Editing a minibinder against holo-[acyl-carrier-protein] synthase

The target was bacterial holo-[acyl-carrier-protein] synthase.

Target sequence: MSNPTDDLGRPVPGIGIDVVDLDSFTESCSREGFIEKVFCKSEIAYCQAKKDPFPSFAGRFAVKEAFYKALGDPDLKAVPWRGIETISEHGQLRVQLSEKLQKKMKGRKIYLSLTHSNYVAAAVVLLLTE

Starting minibinder sequence: GKSPQEVAEEALASEYVLLLKLINGGKAKGSVNGATYEETASSKISSKEAKKEAKKILKKFVELLASIPGVDPASIKKAAKKILKKIEKEENQ

Folding the sequences together gives this model.
């Protein structure tokens, strides 16, 4: 079943918010294969270049969760982790999607906010028709 | 359908609910097109630190909403000021 549409056949706005506890998340990162399962190679390289990589990893984890919630596609039974890639360029963030996920966007645009501290990472994703 | 302004107002209201859970050390809930998700905010941080985090998250979110075409920045910032006042008054257990 496709993403929901309104009465005019336009895709419904998506809203997704996720807050990640940094301590619990950092513990999860110690599990064998967790980082490689969840993150793209580019994301791993970016985060590991940081003095402390875990807030950046947690942030990107929160983005993937928030996007999955915002998309709200009933045909997706689990977060498609590596299909949702956060790219950081010159202090700007954007999300690059797999071809499958891009089709599910149905022309909506991604609005992303990501913040983190010593305690939490929080992401907000909005999917809006322009 | 919903306008960008209406979507932004809904998102702000949803964000406030999640920020209350962070402040009170409880579980946070979000809804995604009929699916409910729970996220537990850290219970390890003090109420003072939780309020600080909630305010930072809210300010960043308001910046995002204010940047969306079709959203009135003044309206969103005014609504956010009300939320900031409510966060400041929150008491922890």
């Amino acid at each position: 079943m496709s993403n929901p549409t309104d009465d005019l056949g336009r895709p419904v706005p998506g809203i997704g918010i996720d807050v990640v506890d940094l301590d619990s998340f950092t513990e999860s990162c110690s599990r064998e294969g967790f980082i490689e399962k969840v993150f793209c190679k580019s994301e791993i390289a970016y985060c590991q270049a940081k003095k402390d990589p875990f807030p950046s990893f947690a942030g990107r984890f929160a983005v993937k969760e928030a996007f999955y919630k915002a998309l709200g596609d009933p045909d997706l039974k689990a977060v498609p982790w590596r299909g949702i890639e956060t790219i950081s360029e010159h202090g700007q963030l954007r999300v690059q999607l797999s071809e499958k996920l891009q089709k599910k966007m149905k022309g909506r645009k991604i609005y992303l906010s990501l913040t983190h501290s010593n305690y939490v990472a929080a992401a907000v994703v909005l999917l809006l028709t322009e | 359908g919903k306008s960008p302004q209406e979507v932004a107002e809904e998102a702000l209201a949803s964000e406030y609910v999640l920020l209350l859970k962070l402040i009170n050390g409880g579980k946070a809930k979000g809804s995604v097109n009929g699916a409910t998700y729970e996220e537990t905010a850290s219970s390890k941080i003090s109420s003072k630190e939780a309020k600080k985090e909630a305010k930072k998250i809210l300010k960043k979110f308001v910046e995002l909403l204010a940047s969306i075409p079709g959203v009135d920045p003044a309206s969103i910032k005014k609504a956010a000021k009300k939320i900031l006042k409510k966060i400041e008054k929150e008491e922890n257990q």

All structures and binding effects described here were predicted by computer, not measured in a lab.

Round 1 tried L18S+E53R. The binder's L18 rested against target I17, while its E53 hydrogen-bonded to target S117 and lay against target Y119. When introduced into the starting design, the pair severely impaired predicted binding. The variant could not be placed reliably on the target. Losing a hydrophobic contact and reversing a charge could each have hurt, and the starting design remained the parent.

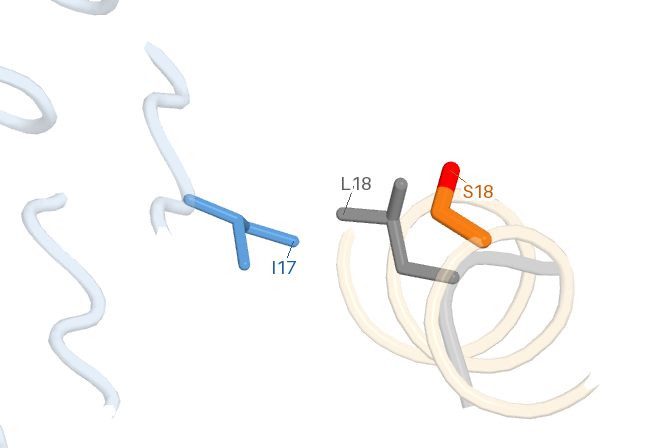
L18S beside target I17, with the old side chain in gray, the new one in orange and the target residue in blue. The close-ups each come from a single predicted structure, whose polar contacts are dashed; a bond that most other predictions lack is treated as absent in the text.

Round 2 changed that same glutamate in the second helix on its own, with E53L. This binder was predicted to engage the target less tightly than the parent. Leucine touched target V120 but gave up target S117 and Y119. Its side chain cannot hydrogen-bond, and a greasy contact apparently did not make up for that.

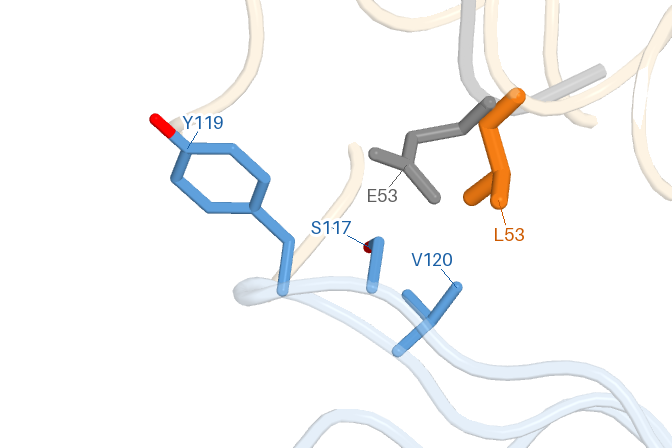
E53L with target S117, Y119 and V120.

Round 3 made two loop edits, A41F+I45M. A41 had no lasting contact, and I45 leaned on target Y119. For this variant, the computed affinity improved, and it became the parent. F41 reached target V19, M45 stayed against target Y119, and the binder's E49 gained a hydrogen bond to that tyrosine. The phenyl ring plausibly covered surface that alanine could not reach, though neither edit was tested alone.

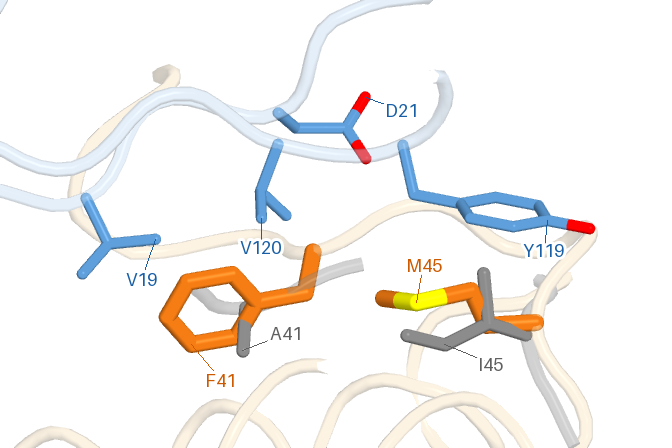
A41F+I45M with target V19, D21, Y119 and V120.

Round 4 tried K21M+E39L, at positions that had no steady hold on the target in the parent. Taking on the pair brought an improvement in modelled binding, and both edits were kept. M21 made no stable contact and L39 only grazed target V19, but the binder's Y37 gained a hydrogen bond to the backbone of target I17 and packed against target I17 and K69. E39 had been near target D18 in the starting design, so removing a like charge may have helped its strand settle.

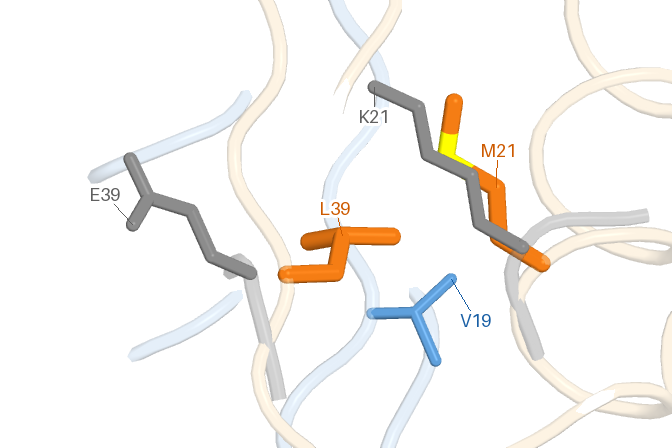
K21M+E39L with target V19.

Round 5 put L22P into the first helix, where leucine brushed target V120. Following this edit, predicted binding was sharply reduced. Despite some new contacts elsewhere, the binder lost the hydrogen bonds from Y37 to target I17 and from the S42 backbone to target D21. Proline lacks the backbone hydrogen a helix relies on, so it probably distorted the fold supporting those residues.

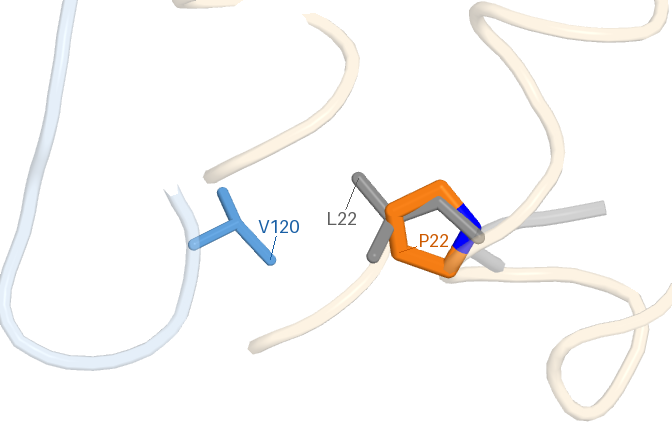
L22P beside target V120.

Round 6 tested K56I, replacing a second-helix lysine that lightly touched target T115, H116 and S117. In this binder, the edit impaired computed binding. Isoleucine skimmed only target T115, and F41 lost a contact with target D21. A flexible, polar side chain may suit this polar stretch better than a short, branched hydrocarbon.

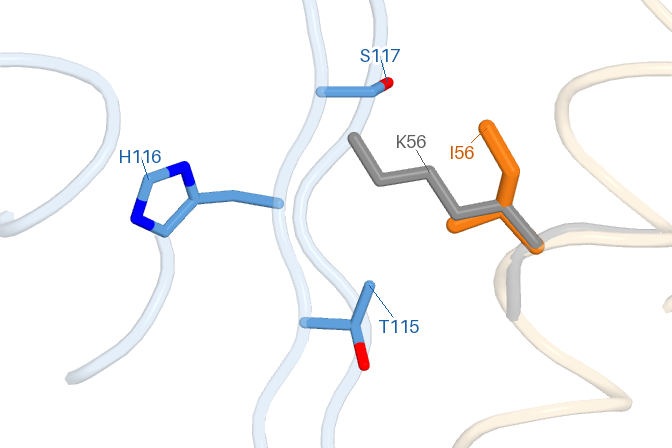
K56I with target T115, H116 and S117.

Round 7 combined E10N+A11L+L18Y in the first helix. E10 and A11 sat against target I15, and L18 against target I17 and V19. The binder bearing these edits was expected to hold the target far less tightly than the parent. No dependable model of the complex emerged. Larger residues at 11 and 18 may have crowded the target's strand, but the three effects could not be separated.

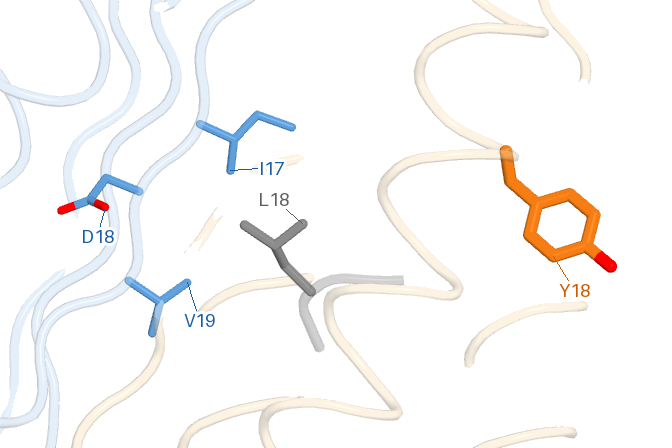
L18Y with target I17, D18 and V19.

Round 8 paired V17L+K60E. The binder's V17 had no regular partner on the target, while K60 lay against target T115. Predicted affinity declined steeply. L17 still made no lasting contact, E60 still touched target T115, and the binder's E15 slipped off target I17. Those small shifts hardly explain the drop, though the charge reversal is one suspect.

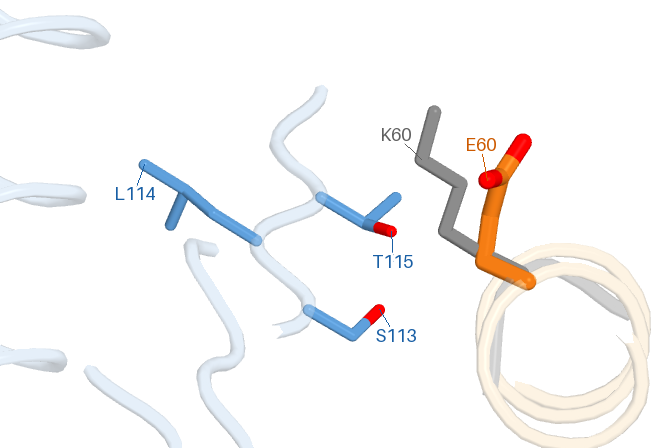
K60E with target S113, L114 and T115.

Round 9 tried E10I+L22I, where E10 met target I15 and L22 just reached target V120. The modelled result was a loss of binding. I10 kept its partner, and I22 and L39 settled against target V19, but the hydrogen bonds from Y37 and S42 to target I17 and D21 disappeared. Both variants that replaced L22 lost these bonds, which suggests that this leucine helps position the neighboring strand and loop.

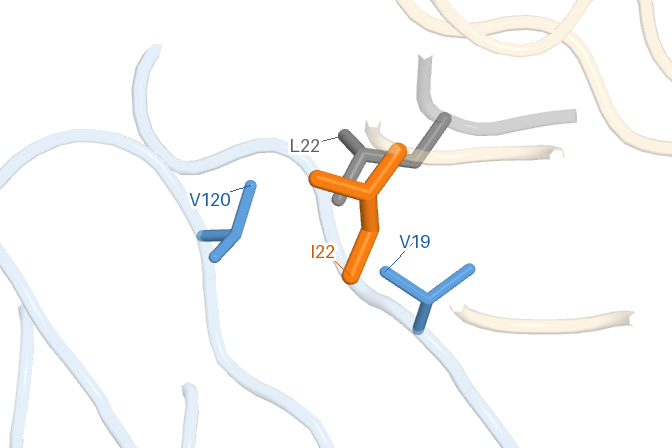
L22I with target V19 and V120.

Round 10 brought S14L+M45K+K60H. S14 grazed target I17, M45 rested on target Y119, and K60 on target T115. After these edits, computed binding was greatly reduced. With no trustworthy placement of the binder, there were no contacts to show which edit was responsible.

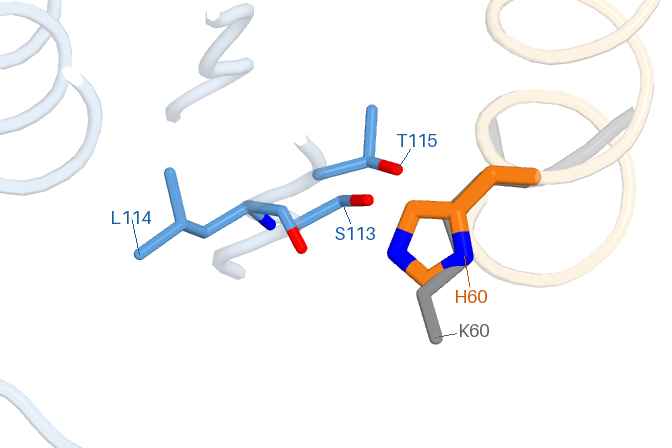
K60H with target S113, L114 and T115.

Round 11 revisited the serine near target I17 and the methionine on target Y119 with S14W+M45V. Introducing the pair strongly impaired predicted binding, and the bound arrangement was again uncertain. This round and the previous one both enlarged position 14, which may have little room, but both also removed M45.

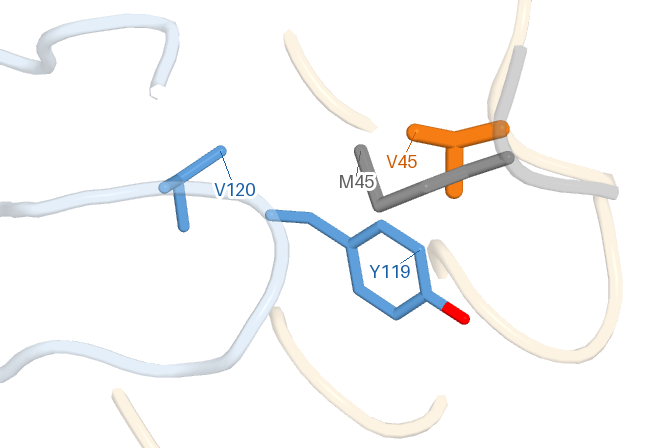
M45V with target Y119 and V120.

Round 12 exchanged hydrophobic residues with F41L+I57V+I68L. F41 covered target V19, D21 and V120, I57 met target A122, and I68 met target Y111 and L128. This binder was predicted to engage the target much less tightly than the parent, and it found no convincing fit. Each swap looks mild, but shrinking two side chains and reshaping a third probably spoiled the match between the surfaces.

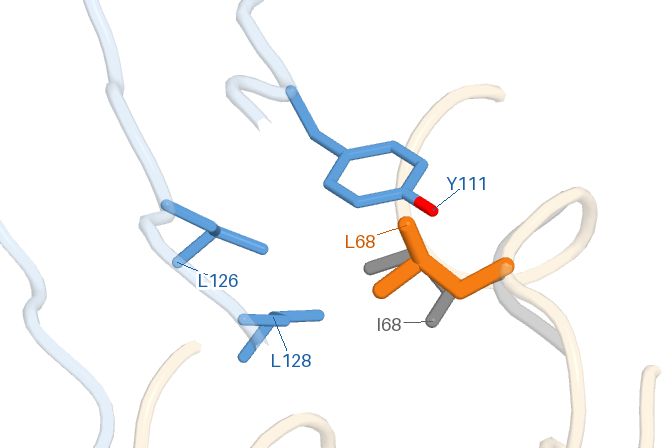
I68L with target Y111, L126 and L128.

Round 13 tried E15S+A35K+T36K. E15 lay against target I17, while A35 and T36, on the binder's second strand, had no stable contacts. For this variant, modelled affinity improved, and all three edits were carried forward. K35 hydrogen-bonded to the backbone of target K69, and K36 stayed free of the target. S15 only brushed target I17, which gained packing from F61 and lost it from Y37. The benefit could have come from this repacking or from the more positive charge.

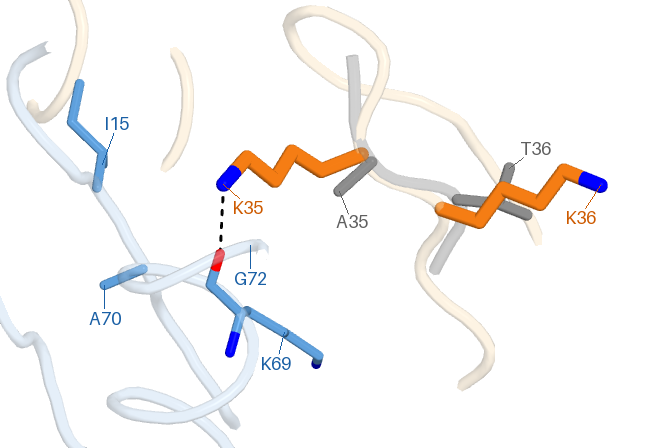
A35K+T36K with target I15, K69, A70 and G72.

Round 14 tested P69F, in the loop after the second helix, where proline sat on target Y111. The predicted result was a large loss of binding. Phenylalanine reached target P13, I15, L126 and L128, but the whole binder sat differently. The ring probably could not fit in the parent's arrangement, so its new contacts came at the expense of the wider interface.

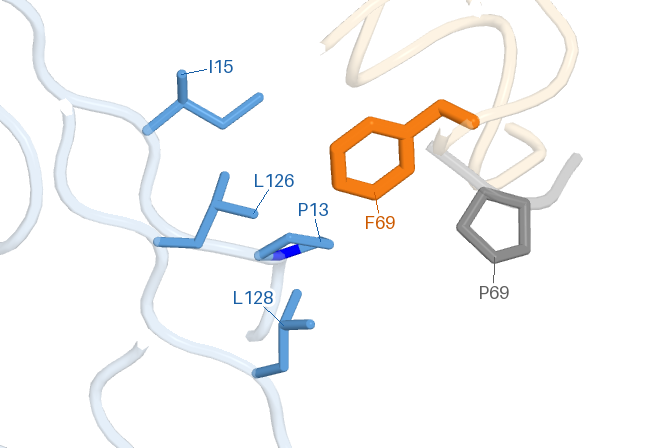
P69F with target P13, I15, L126 and L128.

Round 15 used K35A to undo the lysine that bonded to the backbone of target K69. Following the reversal, computed binding was essentially unaltered, and the parent kept K35. Alanine still touched target K69, while N33 and Y37 picked up contacts with target I15 and I17, respectively. The lysine's hydrogen bond was therefore unlikely to explain the gain in round 13.

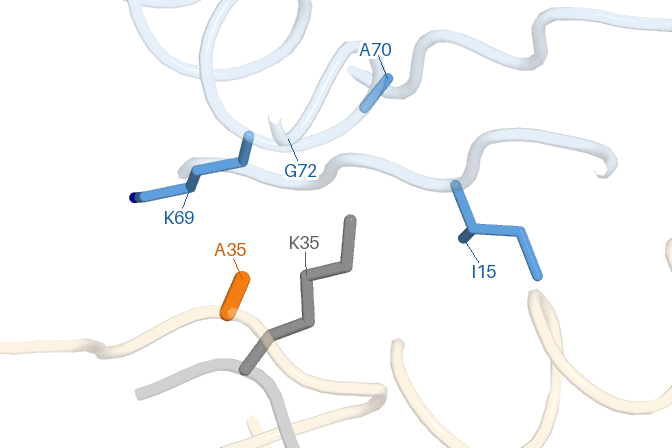
K35A with target I15, K69, A70 and G72.

Round 16 combined F41R+I57Y. F41 lay across target V19, D21 and V120, and I57 against target T115 and A122. When put into this binder, the edits badly impaired modelled binding, leaving no reliable picture of the complex. Arginine may be a poor partner for the valines, and tyrosine may be too bulky where the helix meets the target's sheet.

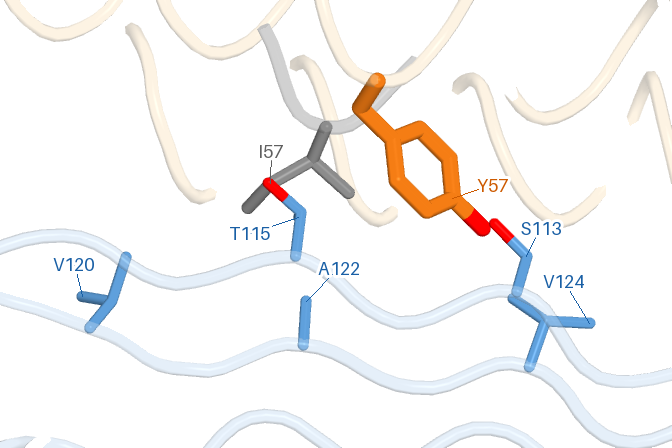
I57Y with target S113, T115, V120, A122 and V124.

Round 17 made the single edit I68A, trimming the side chain that rested on target Y111 and L128. The resulting binder was expected to engage the target far less tightly than the parent. Alanine made only glancing contact with target L126 and L128, and V7 and E10 lost their hold on target L128 and I15, respectively. L64 gained contacts, but evidently too little to compensate. Isoleucine's bulk appeared to anchor this end of the interface.

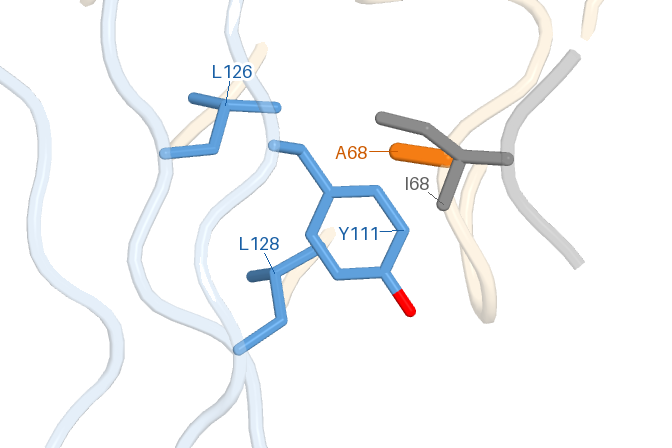
I68A with target Y111, L126 and L128.

Round 18 tried F61L+I68M. F61 bridged target I17 and V124, and I68 bridged target Y111 and L128. Computed affinity declined sharply, and the binder's position was left unresolved. As in round 12, hydrophobic character alone seemed insufficient when the shapes changed, although either edit could have been responsible.

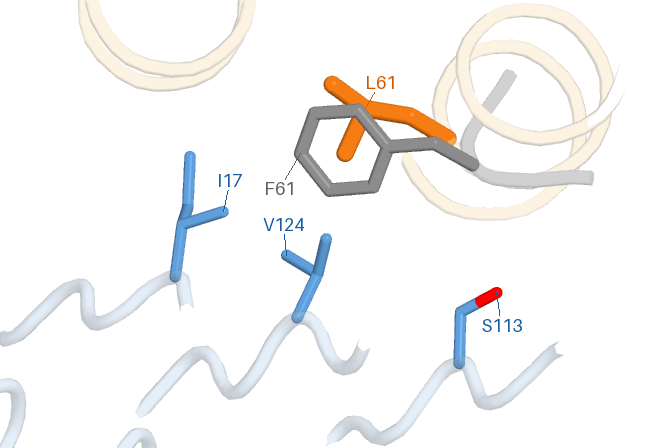
F61L with target I17, S113 and V124.

Round 19 introduced N24K at a first-helix position with no lasting target contact. The predicted result was an improvement in binding, and the edit was kept. K24 had no steady contact either, and K35 merely traded its hydrogen bond for packing against target K69. The contacts do not explain the gain, though lysine generally favors a helix more than asparagine does.

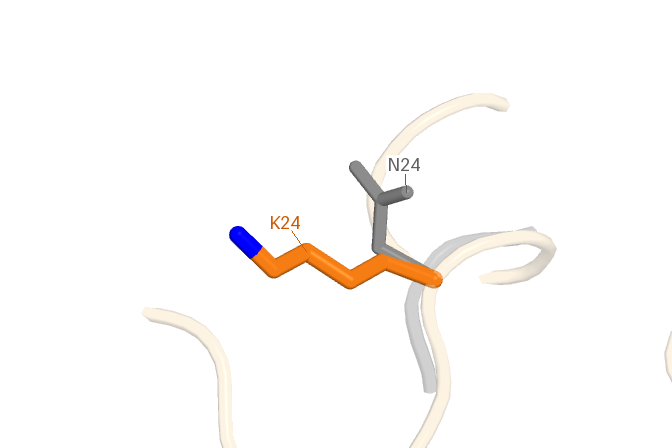
N24K, with no target residue close enough to be drawn.

The best design was the one from round 19. It carried E15S+K21M+N24K+A35K+T36K+E39L+A41F+I45M and was predicted to bind far better than the starting design.

Final sequence: GKSPQEVAEEALASSYVLLLMLIKGGKAKGSVNGKKYELTFSSKMSSKEAKKEAKKILKKFVELLASIPGVDPASIKKAAKKILKKIEKEENQ

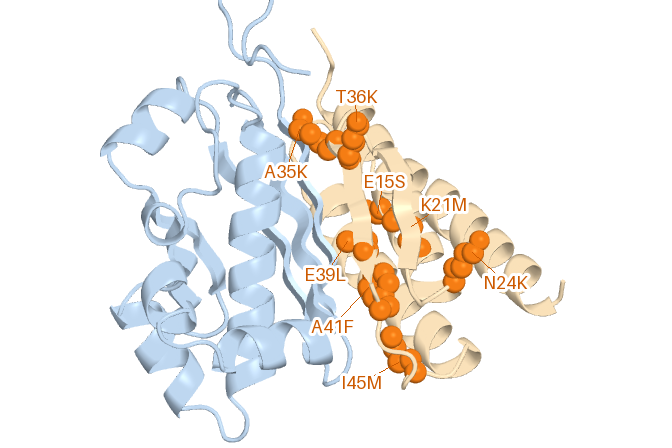
The final complex, with the target in pale blue, the binder in pale orange and side chains that differ from the start as orange spheres.

For this target, the predictions favor closely fitted hydrophobic side chains over its strands. The clearest case is the binder's I68, on target Y111 and L128, with the compact P69 beside it. Combined edits also point to L18 on target I17, F61 on target I17 and V124, I57 on target T115 and A122, an aromatic F41 over target V19 and V120, and M45 against target Y119.

Around that core, the predictions favor polar partners: E53 for target S117, Y37 for the backbone of target I17, S42 for target D21 and D23, and lysines at 56 and probably 60 near target T115. They weigh against proline at 22, a small residue at 68, a large ring at 69, and the greasy replacements tried at 53 and 56. Less certainly, they discourage added bulk at 11, 14, 18 or 57 and charge reversals at 53 or 60.